User: An arginine on a target helix, paired with an aspartate of the binding nanobody, marks this site on a response regulator transcription factor from Ktedonobacter.

The target is: MQPEVAQEQKNRTASSPSTPALLDPLTTQEQRVLRLLAAGQTYVEMAQTLIVSRNTIKTQVSSIYRKLGVSRRAEAIALAQRLSLL

The starting nanobody is: EVKLVESGGGLVQPGGSLRLSCAASGSTSPFKLMGWYRQTPGKQRDLVADITIGGSPLYGDSVKGRFTISRDNTKNTVYLQMNSLKPEDTAVYYCYGALGANSQYWGQGTQVTVSS

Predicted starting complex, target first:
């Protein structure tokens, strides 16, 4: 069994105080991918829309999951809604 | 069959304004995501703005502060108010909509030309 890894939502590193969100915020491209993911688009469709490879989409989705601290699509969407990223 | 139909494009002078509309027909459900992309000849299509069914907008960096996206879920319609238009905003603007899985739609495009 893997060691338990605590997921922490620390204060972000913004230059001036604002509502905290993520320790490592989503890039603009990750935000675009997340919105398409939440709208139910397949990786192929996302790649076509954003004019990138499917492998790029896979990497972006992995980065989104890591930054949100989740491992599944439904978890990512639910957390993103709670954080007002959608 | 679901279709997206744009209107409101045209010719305008620098500093002017235009309002684009895109109405979906043939769908009984609101789109989960609607928005606008634009393309100039020889270049890749780029996001202008999108807006979720919950009303959360996202803007491309070059239009933030000048363009405003909004939507009317009961009419399945998205709007783009374009203010302070610049020559570099000249492009074909395409309406985009995502209904759900495997349900991605594009409009035919409407030309916006910003020139003296």

How do they meet?

Reply: That arginine is target Arg35, numbering each chain sequentially rather than by an antibody scheme. It forms a salt bridge with binder Asp50 and lies against binder Leu33 and Leu58. The nanobody's framework meets target Arg32 and Thr49, while CDR3 reaches target Gln41 and Glu45. All structures here are modeled, and every effect on binding is an estimate untested by experiment.

User: What does S56E do in CDR2?

Reply: It is predicted to destabilize the complex severely. Binder Ser56 rests against target Leu86 and hydrogen-bonds through its backbone to target Arg35. With glutamate, no reliable arrangement emerges; a long, charged side chain may be a poor neighbor for the leucine.

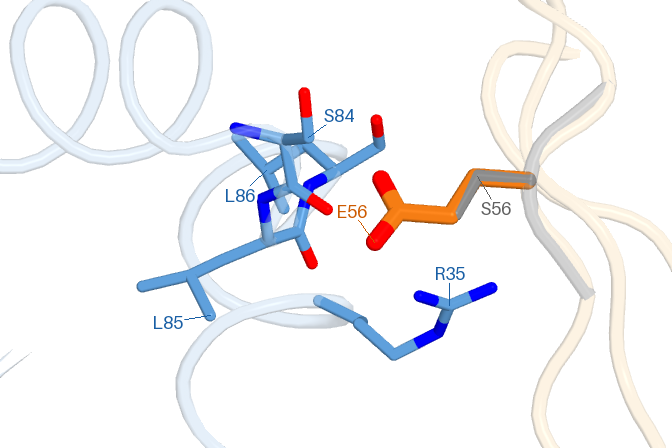
S56E is laid onto the earlier design's pose, with the old side chain gray, the new one orange, and target Arg35, Ser84, Leu85 and Leu86 blue. In every panel, a dashed line is a polar contact in that particular model; only those that persist from model to model count as bonds in the text.

User: And S56A?

Reply: This design is predicted to bind more tightly and becomes the running best. Alanine keeps the backbone bond to target Arg35 and the contact with target Leu86. A small nonpolar group plausibly suits that leucine better than either a hydroxyl or a carboxylate.

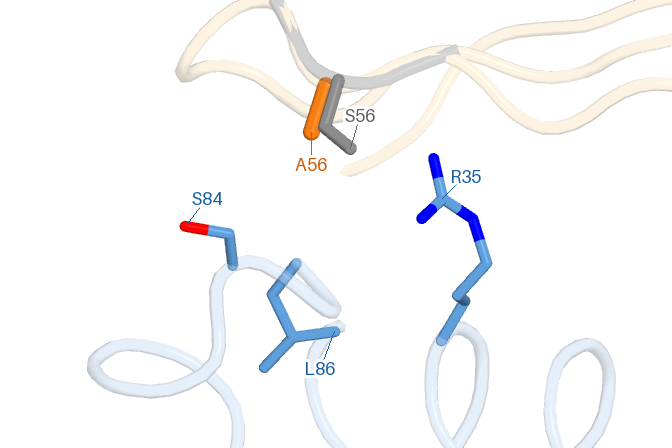
S56A is shown with target Arg35, Ser84 and Leu86.

User: With that carried forward, what about K32V in CDR1?

Reply: It is computed to be highly unfavorable. Binder Lys32 lies against target Ala39, whereas the valine design cannot be placed with confidence. A short, branched side chain may lack the necessary reach.

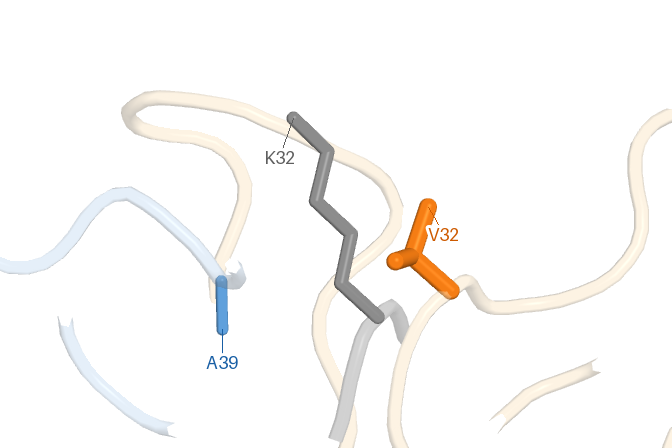
K32V appears beside target Ala39.

User: How does L33F fare next door?

Reply: It is predicted to diminish binding sharply. Binder Leu33 fits against target Arg35 and Ala39, and phenylalanine leaves the binding geometry uncertain. The rigid ring is perhaps too bulky for this face of the helix.

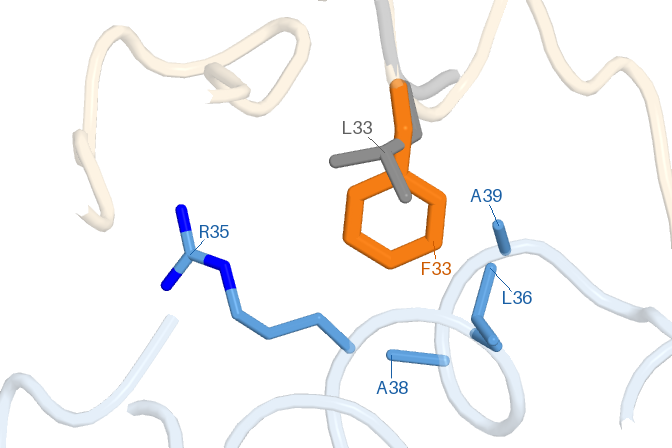
L33F is overlaid on the earlier design's pose, with target Arg35, Leu36, Ala38 and Ala39.

User: What happens with P57T in CDR2?

Reply: The replacement is predicted to be very damaging. Both residues only graze target Arg35, but the nanobody shifts and its Ala98 loses contact with target Gln41. Proline restricts the backbone, so it may matter by holding CDR2 in shape.

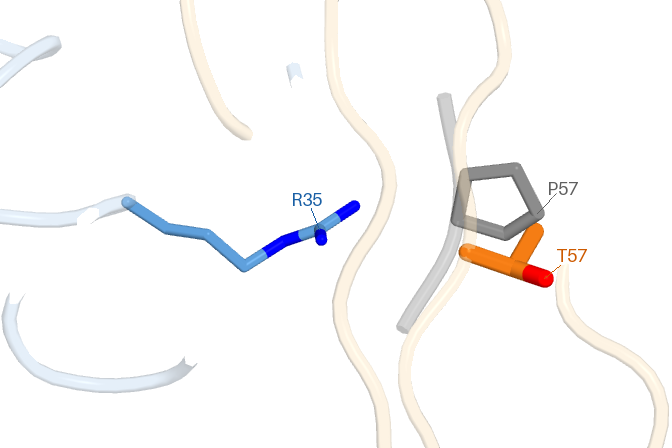
P57T is drawn with target Arg35.

User: And A101G in CDR3?

Reply: It is predicted to boost binding, and joins S56A in the running best. Alanine brushes target Gly40, and glycine brushes target Ala39 as well. Yet binder Leu33, Ala98 and Gln104 lose their packing with target Ala39, Gln41 and Glu45, respectively, so the contacts do not explain the gain.

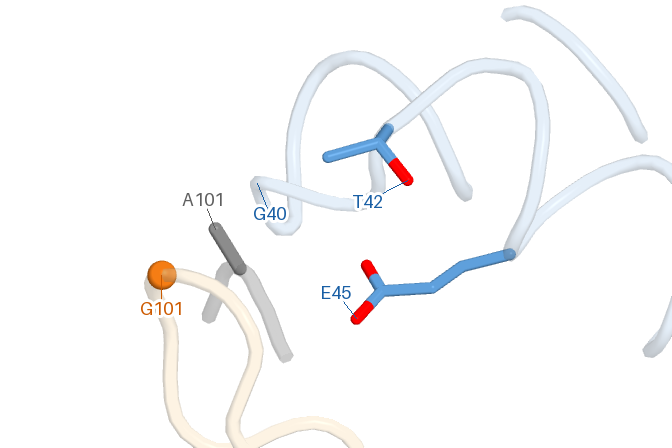
A101G is shown with target Gly40, Thr42 and Glu45.

User: What does K32R do?

Reply: It is predicted to be tolerated, with little change, and is not kept. Arginine meets target Ala39 as lysine does, while binder Leu33 regains target Ala39 and binder Gln104 regains target Glu45. Set beside valine, this suggests a preference for length, positive charge or both.

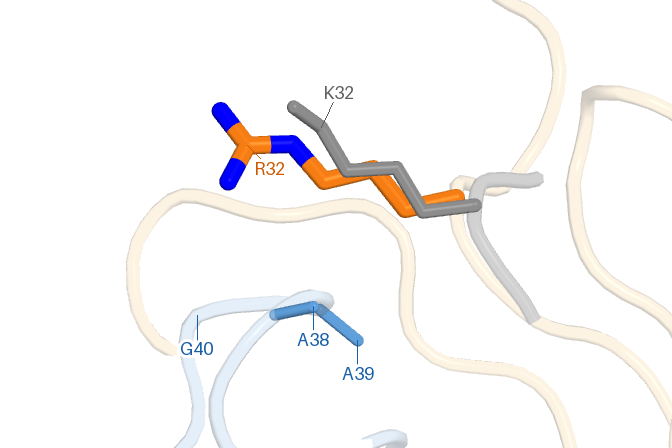
K32R appears with target Ala38, Ala39 and Gly40.

User: What about Q104Y in CDR3?

Reply: This design is predicted to bind far more weakly. In the running best, binder Gln104 hydrogen-bonds to target Gln41 and Thr49. Tyrosine instead leans on target Glu45, and binder Asp50 loses its packing against target Arg35. The ring probably cannot reproduce the bonding geometry of an amide, which both donates and accepts hydrogen bonds.

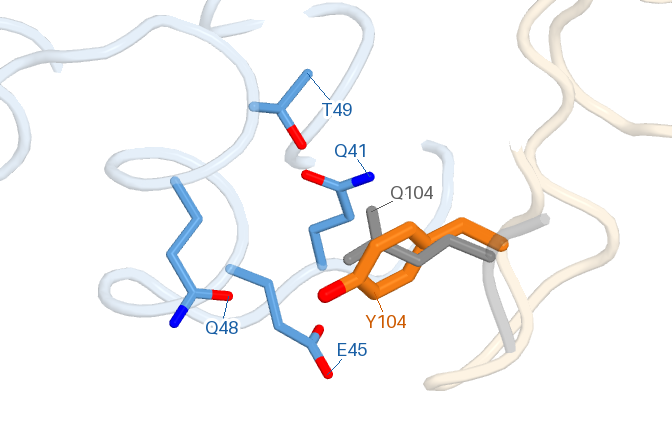
Q104Y is drawn with target Gln41, Glu45, Gln48 and Thr49.

User: And A98E, in the same loop?

Reply: It is predicted to destabilize the complex greatly. Binder Ala98 makes only glancing contact with target Ala39, and the glutamate design has no dependable placement. There may be too little room or water here for a carboxylate.

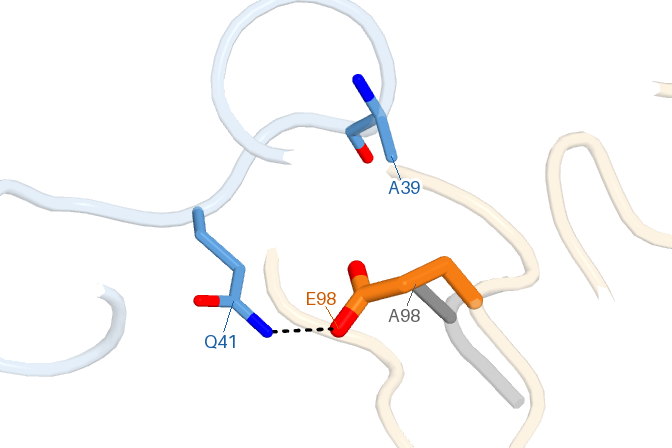
A98E is shown with target Ala39 and Gln41.

User: How does N102I compare?

Reply: This CDR3 replacement is computed to be strongly unfavorable. Either side chain just skims target Gly40, Thr42 and Glu45, though binder Asp50 loses packing with target Arg35. Isoleucine may suit these polar surroundings poorly, but the local contacts offer little explanation.

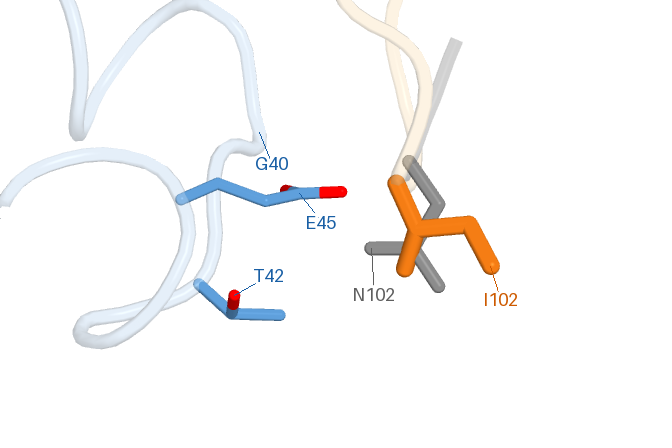
N102I appears with target Gly40, Thr42 and Glu45.

User: Back in CDR2, what does L58D do?

Reply: It is predicted to diminish binding substantially. Binder Leu58 spans target Gln31, Arg32 and Arg35. Aspartate keeps the Arg35 contact and forms a salt bridge to Arg32, but binder Asp46 loses its own bridge to that arginine. Binder Leu33 and Asp50 also lose packing against target Arg35. The new charge pair apparently comes at the expense of an existing one and of leucine's broad nonpolar surface.

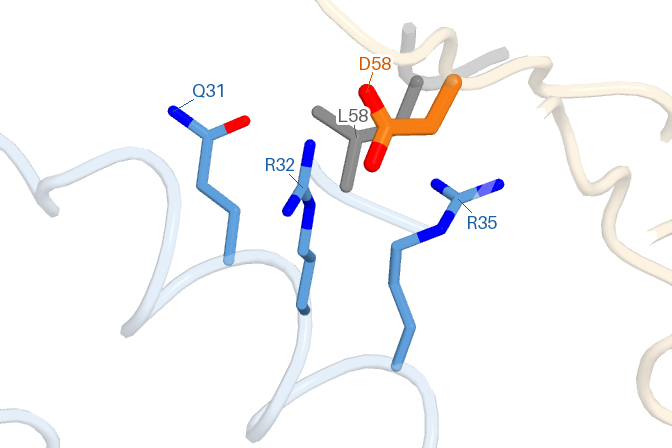
L58D is drawn with target Gln31, Arg32 and Arg35.

User: What about Q104I?

Reply: The design is predicted to bind more weakly. Isoleucine touches target Gln41 but cannot make glutamine's hydrogen bonds. Binder Leu33 gains contact with target Leu36, while binder Tyr37 parts from target Thr49, binder Asp46 loses its bridge to target Arg32, and binder Asp50 loses packing with target Arg35. The added nonpolar contact seems insufficient to compensate.

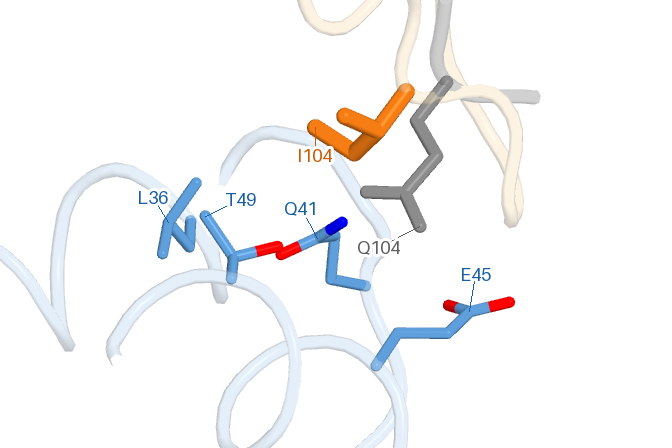
Q104I is shown with target Leu36, Gln41, Glu45 and Thr49.

User: And Q104F?

Reply: Phenylalanine is predicted to be severely damaging. No trustworthy model of the complex results, and this side chain has no polar group for target Gln41 or Thr49. Together, the replacements here suggest that losing the amide is costly, and that aromatic bulk adds to the cost.

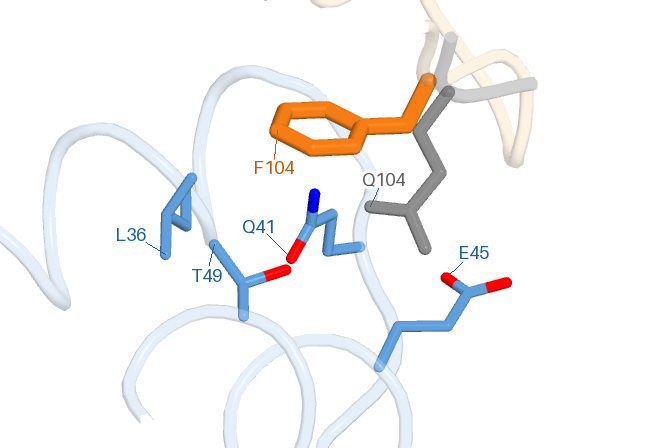
Q104F appears with target Leu36, Gln41, Glu45 and Thr49.

User: What happens with G100L in CDR3?

Reply: It is computed to be very unfavorable. Glycine and leucine both make faint contact with target Ala39, so the contacts leave the loss unexplained. The loop may need a backbone shape that glycine adopts more easily.

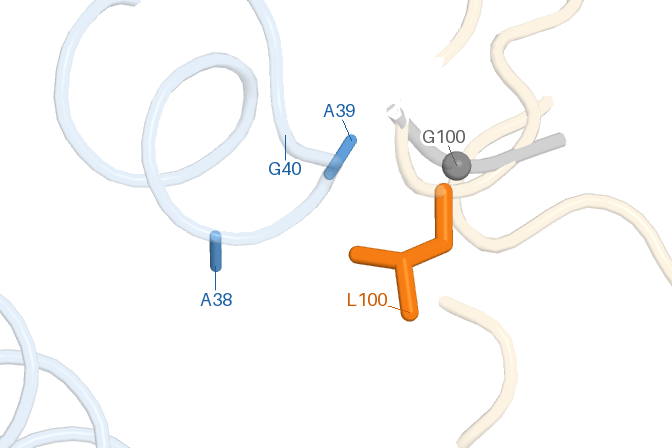
G100L is drawn with target Ala38, Ala39 and Gly40.

User: And G101K beside it?

Reply: Lysine is predicted to stabilize the complex and replaces glycine in the running best. It stays at the fringe of target Ala39 and Gly40, while binder Leu33 recovers its contact with Ala39. That may help, but since both glycine and lysine improve on alanine, no simple size rule explains this position.

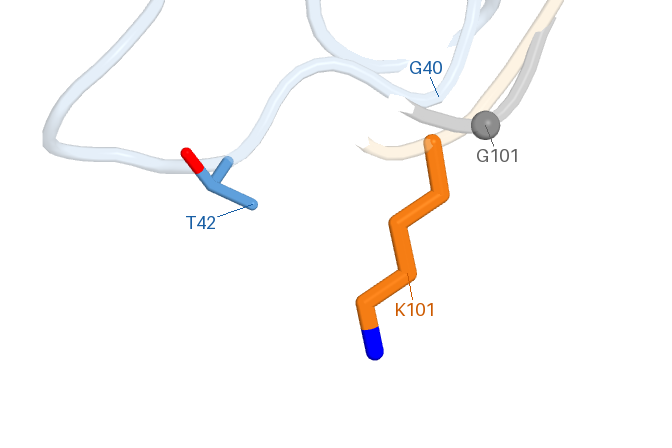
G101K is shown with target Gly40 and Thr42.

User: What does L99M do in that loop?

Reply: It is predicted to be about neutral, so the running best keeps leucine. Both side chains scarcely reach target Ala39. Binder Gly100 gains a hydrogen bond between its backbone and that of target Ala39, and the backbone of binder Asn102 bonds to target Glu45. Extra modeled hydrogen bonds evidently need not bring a net benefit.

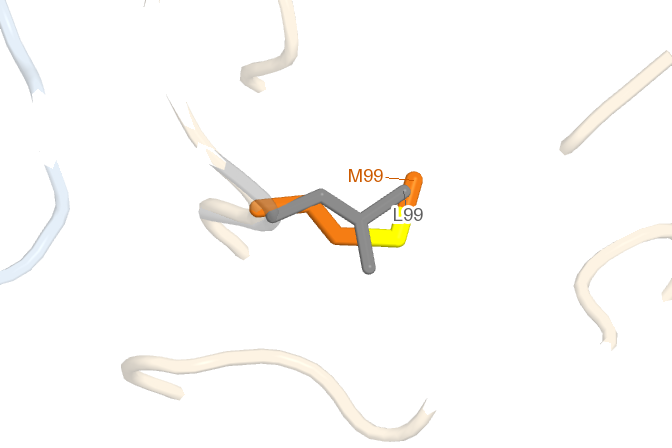
L99M is shown with no target residue close enough to be drawn.

User: Which design is best overall?

Reply: The one carrying S56A/A101K, which is predicted to bind far more tightly than the start and has a confidently modeled interface.

Its sequence is: EVKLVESGGGLVQPGGSLRLSCAASGSTSPFKLMGWYRQTPGKQRDLVADITIGGAPLYGDSVKGRFTISRDNTKNTVYLQMNSLKPEDTAVYYCYGALGKNSQYWGQGTQVTVSS

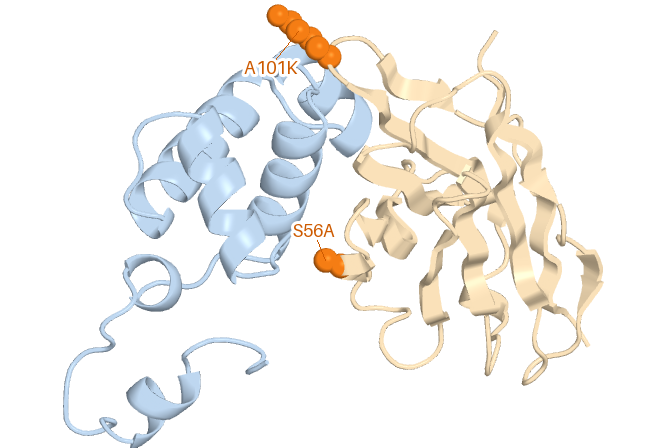
The whole final complex shows the target in pale blue and the binder in pale orange, with the S56A/A101K side chains as orange spheres.

User: What does this target want from a binder?

Reply: The predictions favor meeting its arginines with both charge and nonpolar surface. Binder Asp46 and Asp50 pair with target Arg32 and Arg35, flanked by binder Leu33, Leu47 and Leu58. Binder Tyr37 and Tyr96 cover target Thr49, binder Arg45 bonds to the backbone of target Gln48 and Thr49, and binder Gln104 supplies an amide for that same threonine.

In the binder's loops, they favor a small nonpolar residue at 56 beside target Leu86, a long basic one at 32, and lysine at 101. They also favor keeping binder Pro57, Ala98, Gly100 and Asn102, where light side-chain contact does not mean freedom to change. They disfavor glutamate at 56 or 98, aspartate at 58, valine at 32, a ring at 33, and bulky hydrophobic or aromatic replacements like those tried at 100, 102 and 104.